Designing a minibinder against Csm2

The target is the CRISPR system Cms protein Csm2 from a Candidatus Lokiarchaeota archaeon, possibly a single domain of it.

Target sequence: MARNEYKVHQKVKDNTDDLLEGNGRLIVDVSEDIGKQTSGRYGVTTNQIRRIFGDLKRYQYREFDPDKIQLIRPKLAYTFSRHNRYQGIDLLLGTIDYLIDKVKTGDQFTNIVNLFESILAYHKKYGGK

Starting binder, 63 residues: SREEEARELRRLLDEVRRRFPGNRRALAFADAKIEAFLDTAPDDDEAGDDILDRFFAIVETGV

Structure prediction before any mutation:
């Protein structure tokens, strides 16, 4: 079923600052849930998740600039529009888009990258392809 | 459709040019990627994705 708008993980909305500051329990809980919700029969593919992870890593290897990292968000929107048939893509991309909008420091951005890396790990754990 | 996606890419590129006007030379190659994207087969998601990756990499470098 095609998706036409983003979703944001409820624990992320309720605990935004704590997650951005690197709360490990929140990172694990959120990433496991998103990894599971994206790994279903018609779920987001591992290759799609890896493409997005590569985008995040590319900015992580550069000097942090809170304005330039916002350019990840249009690419997320394009990924969503091209692949909106995949289960969980609205939650995955919507949650990351929400966090990128709020990040202010390089350490906070590193915590978003850590969250995404954990999502990829749990996606594979729950049978994602 | 590819045409709808290309229109959205052009709008994005116009916004980037306004926000970062001093980087016009680097962003000039982004237009060519939008044209290349339009030339991919509509059902070839991998070719389309590869060209879009290059488009966004050019935009990133240009800012």
């Amino acid at each position: 079923m095609a998706r036409n708008e983003y979703k944001v993980h409820q624990k992320v909305k309720d605990n935004t600052d704590d997650l951005l500051e690197g709360n490990g329990r929140l990172i694990v809980d959120v990433s496991e849930d998103i990894g599971k919700q994206t790994s279903g029969r018609y779920g987001v593919t591992t290759n799609q998740i890896r493409r997005i992870f590569g985008d995040l890593k590319r900015y992580q290897y550069r000097e942090f600039d809170p304005d330039k990292i916002q350019l990840i968000r249009p690419k997320l929107a394009y990924t969503f529009s091209r692949h909106n048939r995949y289960q969980g893509i609205d939650l995955l991309l919507g949650t990351i888009d929400y966090l990128i909008d709020k990040v202010k420091t390089g350490d906070q951005f590193t915590n978003i990258v850590n969250l995404f890396e954990s999502i990829l790990a749990y996606h594979k754990k729950y049978g994602g392809k | 459709s590819r045409e709808e996606e290309a229109r959205e890419l052009r709008r994005l590129l116009d916004e980037v040019r306004r926000r970062f006007p001093g980087n016009r030379r680097a962003l000039a190659f982004a237009d060519a990627k939008i044209e290349a994207f339009l030339d991919t087969a509509p059902d070839d998601d991998e070719a389309g994705d590869d060209i879009l990756d290059r488009f966004f990499a050019i935009v990133e470098t240009g800012v």

The site is largely helical and rich in basic residues, including the target's R51, R58, R62, K75 and R82, alongside the hydrophobic surfaces of L71, P74 and Y78. The binder meets it mainly with helices 1 and 3. Nothing here was tested at the bench: all structures and binding effects come from computation. Each variant is built on, and compared with, the best design so far, called the baseline.

What does E8->R/N23->L do? Binder E8, in helix 1, rests against target Y78, while the loop residue N23 has no steady contact.

Result: The pair is predicted to destabilize the complex greatly and is dropped. No reliable binding arrangement emerges, and the two mutations' effects cannot be separated here.

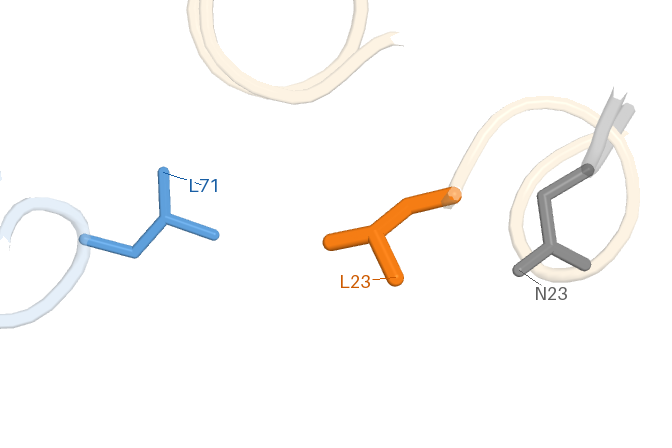
N23->L overlaid on the earlier pose near target L71, with the old side chain gray, the new one orange and target residues blue. In every panel, a dashed line is a polar contact in that particular model; the description keeps to bonds found in a majority of the models.

How does F20->A/G62->H fare? Neither binder F20, in a loop, nor G62, in helix 3, consistently touches the target.

Result: This variant is expected to be a stronger binder and becomes the baseline. A20 sits against target D67 and Q70, H62 grazes target K68, and binder G22 gains a backbone hydrogen bond to D67. Removing the bulky ring may let the loop approach the target, although neither mutation is tested alone.

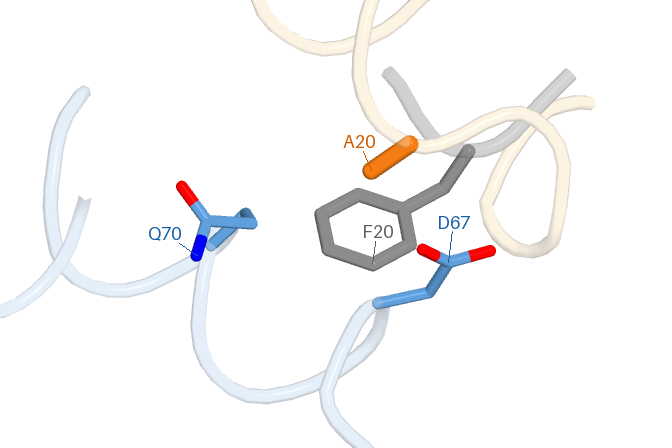
F20->A by target D67 and Q70, with the old binder overlaid on the new pose.

What about E8->R/A57->E? In the new baseline, binder E8 forms a salt bridge with target R3. A57, in helix 3, has no regular partner.

Result: A much weaker binder is expected, with no dependable pose, so the baseline stands. Arginine could turn the attraction to target R3 into repulsion, but A57->E may also contribute.

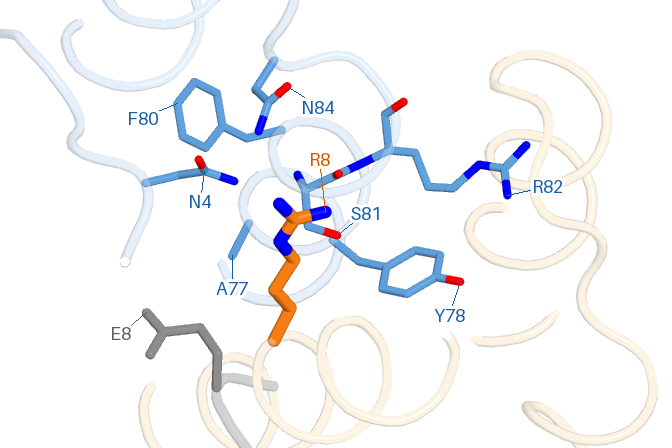
E8->R overlaid on the earlier pose, near target N4, Y78 and R82.

What follows from L27->W/E60->D? Binder L27, in helix 2, touches target L71. E60, in helix 3, forms salt bridges with target R58 and R62, leans on Y59 and R62, and has a backbone hydrogen bond to K68.

Result: These mutations are predicted to destabilize the complex severely and are discarded. W27 still touches target L71, and D60 keeps the salt bridges and hydrogen-bonds to Y59, but the K68 bond goes. The binder's loop also loses its hydrogen bonds to target D67. The large tryptophan may displace that loop, or the shorter acid may change how helix 3 sits.

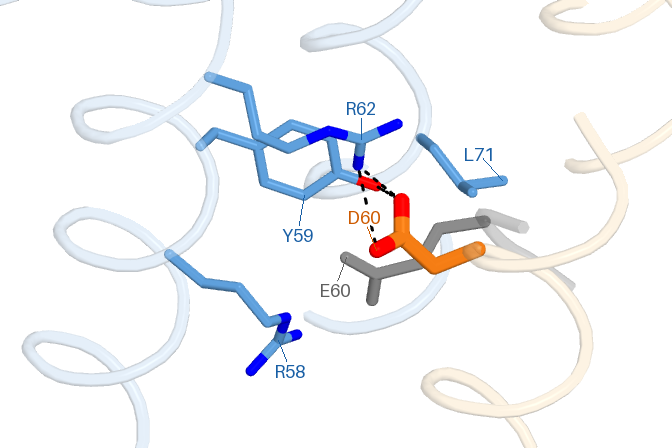
E60->D among target R58, Y59, R62 and L71.

What does E8->R do alone? It replaces the binder glutamate paired with target R3.

Result: By itself it is predicted to destabilize the complex greatly, leaving no credible pose, and it is not kept. Putting a long, positive side chain beside a target arginine is the likely problem. This mutation could account for both earlier losses that included it.

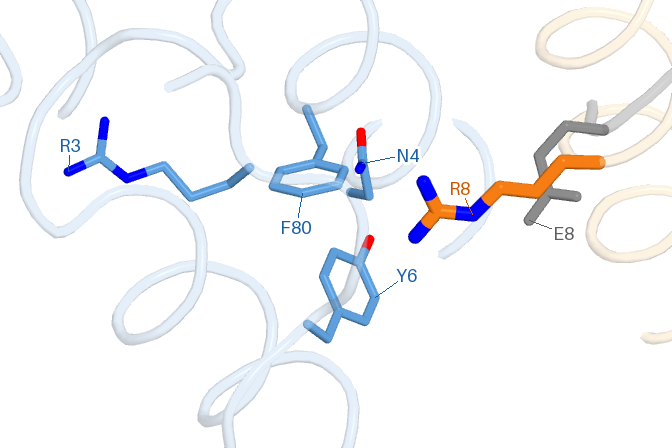
E8->R near target R3, N4, Y6 and F80.

How does the complex respond to G22->N/L52->F? Binder G22 makes the loop's backbone hydrogen bond to target D67, and L52, in helix 3, lies against target K75 and Y78.

Result: The variant is expected to be a far weaker binder and is set aside. Its placement is uncertain. The loop may need glycine's backbone freedom, or the phenyl ring may crowd the interface.

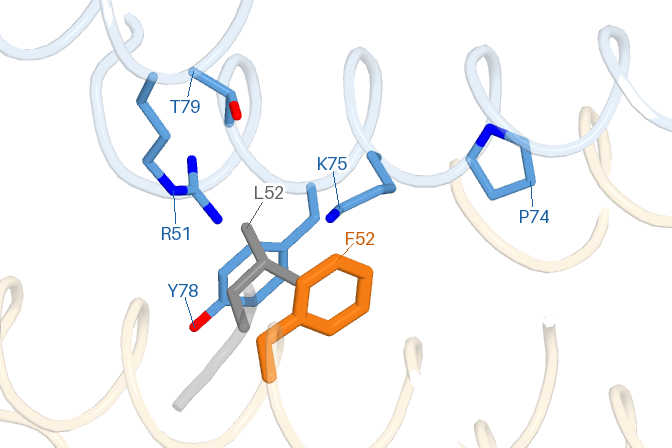
L52->F near target P74, K75 and Y78.

And E8->D/L52->F? This shortens the binder acid that pairs with target R3, and again replaces the leucine against target K75 and Y78.

Result: Here too a far weaker binder is expected, without a convincing pose, and the baseline stays. The shared L52->F is a suspect, though aspartate might also fall short of target R3.

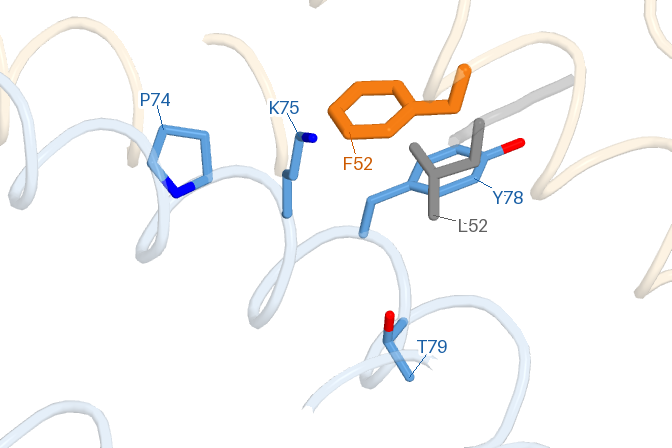
L52->F with target P74, K75, Y78 and T79.

What is the effect of F56->R/E60->A? Binder F56, in helix 3, covers target P74 and K75, while E60 pairs with target R58 and R62.

Result: The prediction is a greatly destabilized complex with no settled arrangement, so both are dropped. One mutation puts positive charge beside target K75, and the other removes an acid from between arginines. Either could be enough.

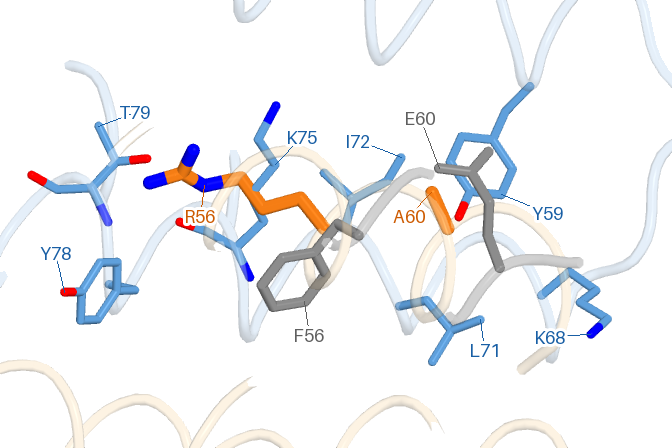
F56->R/E60->A overlaid on the earlier pose, near target Y59, K68, L71, K75 and Y78.

What happens with D53->A? Binder D53, in helix 3, forms salt bridges with target R51 and K75, but also sits near the like-charged target D55.

Result: This mutation alone is predicted to destabilize the complex sharply and is rejected. No trustworthy pose remains. The salt bridges apparently matter more than any repulsion from D55.

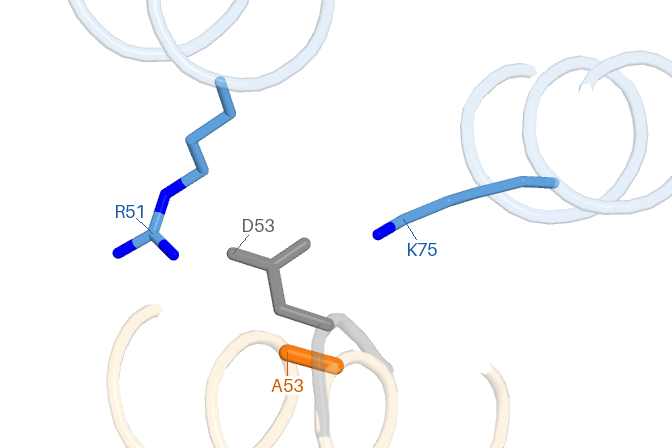
D53->A beside target R51 and K75.

What does N23->L do alone? In this baseline, binder N23 hydrogen-bonds to the backbone of target D67 and touches L71.

Result: The variant is expected to be a much stronger binder and is the new baseline. L23 nestles against target Q70 and L71, and the pose shifts. Binder E4 and E5 gain hydrogen bonds to target N4 and N84 respectively, while E5 leaves target Y78 and A20 leaves target D67. Leucine probably suits the greasy L71 surface better than an amide does. Its earlier loss may have come from E8->R, though the baseline also differed then.

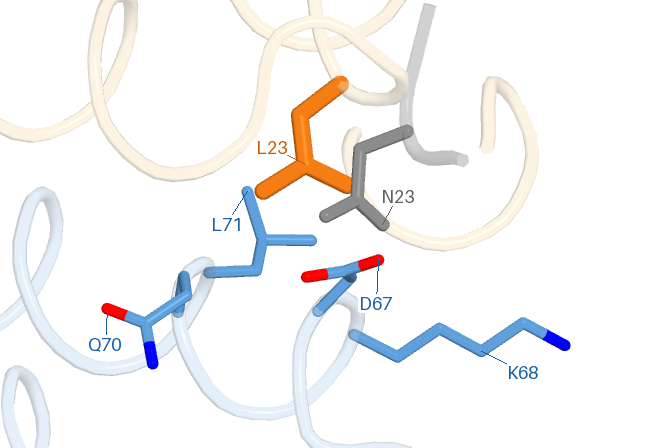
N23->L among target D67, K68, Q70 and L71.

Where does D50->G/V63->L lead? Binder D50, in helix 3, forms a salt bridge with target R51, and the terminal V63 touches target K68.

Result: The pair is predicted to destabilize the complex heavily and is not adopted. L63 reaches target L71 as well as K68, but G50 has no lasting contact. The pose moves, and binder E4 and E5 lose their new hydrogen bonds. Losing the salt bridge and putting flexible glycine in a helix may outweigh the added packing, though neither mutation is isolated.

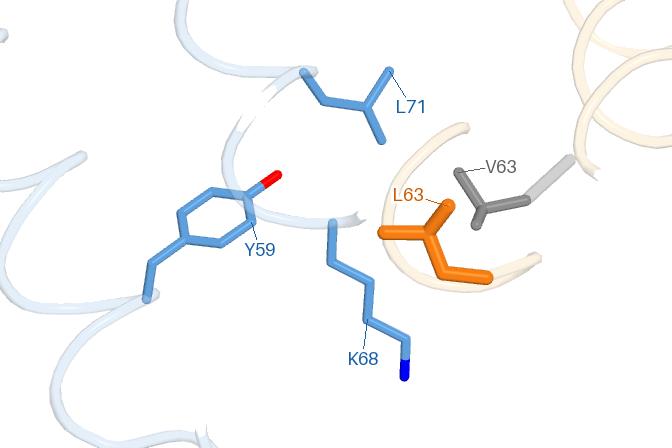
V63->L near target Y59, K68 and L71.

What comes of D49->N? Binder D49, in helix 3, has a salt bridge to target R82 and a hydrogen bond to H83, and rests against R51 and H83.

Result: A far weaker binder is expected, with no reliable pose, and D49 is retained. Asparagine is about the same size and can still hydrogen-bond, so the negative charge is probably what this position needs.

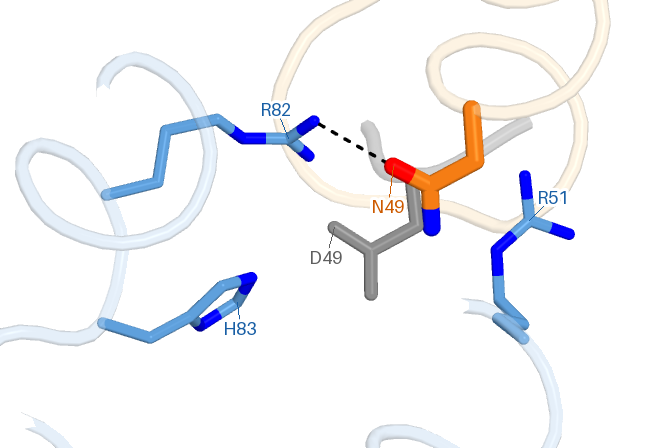
D49->N among target R51, R82 and H83.

How about G48->V/L52->Y? In the binder's helix 3, G48 only brushes target R82, and L52 sits on target K75 and Y78.

Result: Together they are predicted to destabilize the complex greatly, and neither is kept. The binder cannot be placed with confidence. Both add bulk, and every variant with a ring at position 52 has lost, suggesting limited room. Each, however, carried a second mutation.

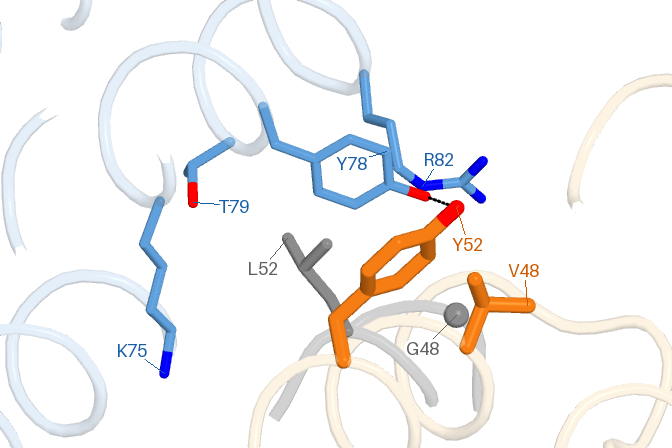
G48->V/L52->Y near target K75, Y78, T79 and R82.

What does D50->G/F56->Q bring? Binder D50 pairs with target R51, and F56 now spans target P74, K75 and Y78.

Result: This is expected to be a much weaker binder, lacking a clear pose, so the baseline holds. Glutamine is probably a poor substitute for a ring on this hydrophobic patch, but D50->G also appeared in an earlier loss and may share the blame.

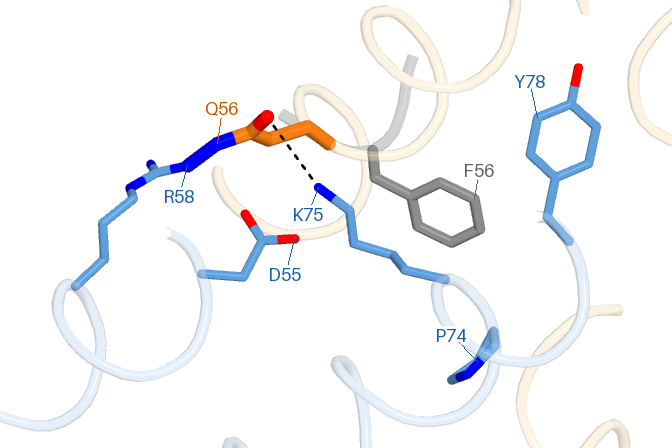
F56->Q near target D55, R58, P74, K75 and Y78.

What changes with L12->Q? Binder L12, in helix 1, lies against target Y6 and A77.

Result: The mutation is predicted to destabilize the complex substantially and is discarded. Q12 touches target P74 and A77 but no longer Y6. Binder E8 also loses its contact with target N4 and its hydrogen bond to the Y6 backbone. A polar amide likely fits this nonpolar spot badly, unsettling the neighbouring turn of helix.

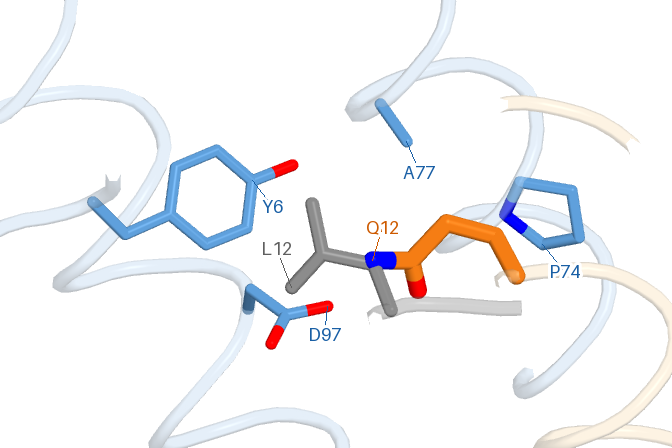
L12->Q among target Y6, P74, A77 and D97.

How does L27->G play out? Binder L27, in helix 2, now rests on target P74.

Result: The variant is expected to be a far weaker binder and is dropped, with no dependable pose found. Glycine removes the packing on P74 and may also loosen the binder's own helical bundle.

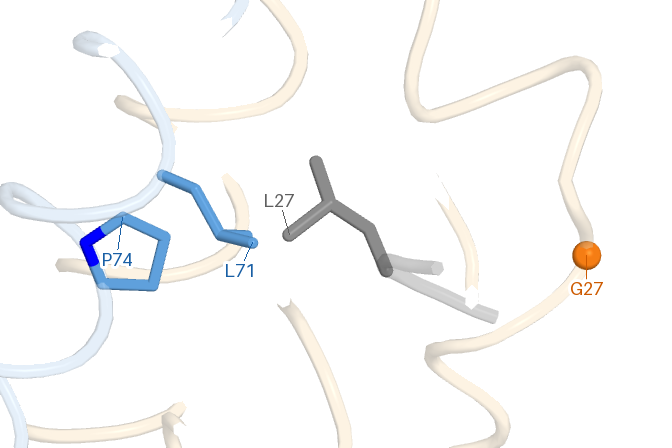
L27->G overlaid on the earlier pose, near target L71 and P74.

What is the outcome of E4->K? Binder E4, early in helix 1, touches target N4 and hydrogen-bonds to it.

Result: Reversing the charge is predicted to destabilize the complex greatly, so E4 stays. K4 still touches target N4 but loses the hydrogen bond. Binder E8 and R19 also lose their bonds to the backbone of target Y6 and P66, respectively. Helix 1 may sit differently, though the local contacts do not fully explain so large an effect.

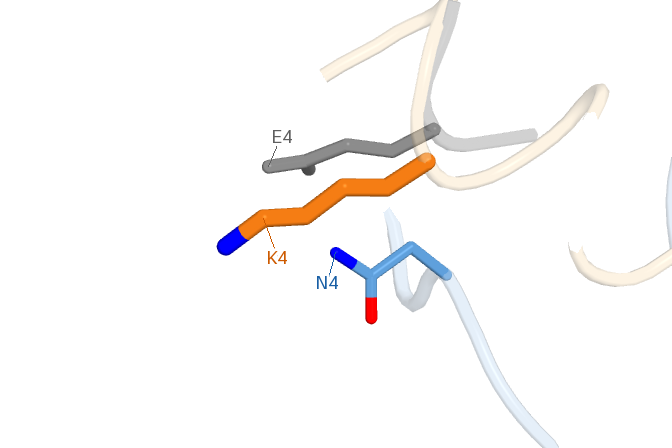
E4->K beside target N4.

The best design overall carries F20->A/N23->L/G62->H. It is expected to be a much stronger binder than the starting design, and its interface is modelled with confidence.

Final sequence: SREEEARELRRLLDEVRRRAPGLRRALAFADAKIEAFLDTAPDDDEAGDDILDRFFAIVETHV

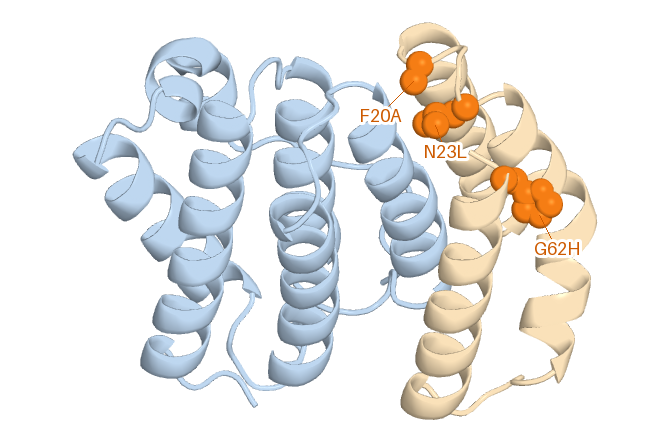
The final complex, with the target pale blue, the binder pale orange and side chains that differ from the start as orange spheres.

The predictions favor an acidic face on the binder's helix 3. The clearest cases are D49, against target R82 and H83, and D53, against target R51 and K75. Binder D50 and E60 also pair with target arginines, but were only changed alongside other positions. In helix 1, the predictions favor glutamate at binder positions 4 and 8, near the target's N-terminus.

They also favor hydrophobic side chains along the target's Q70 to Y78 stretch. Single mutations support binder L12 on target Y6 and A77, L23 on Q70 and L71, and L27 on P74. Paired mutations suggest keeping binder L52 and F56 against target K75 and Y78, and a small residue at binder position 20.

The changes to avoid, on these predictions, are neutralizing the helix 3 acids, putting positive charge at binder positions 4 or 8, and replacing interface leucines with polar residues or glycine. Aromatic rings at binder positions 27 and 52 also look unfavorable, with less certainty.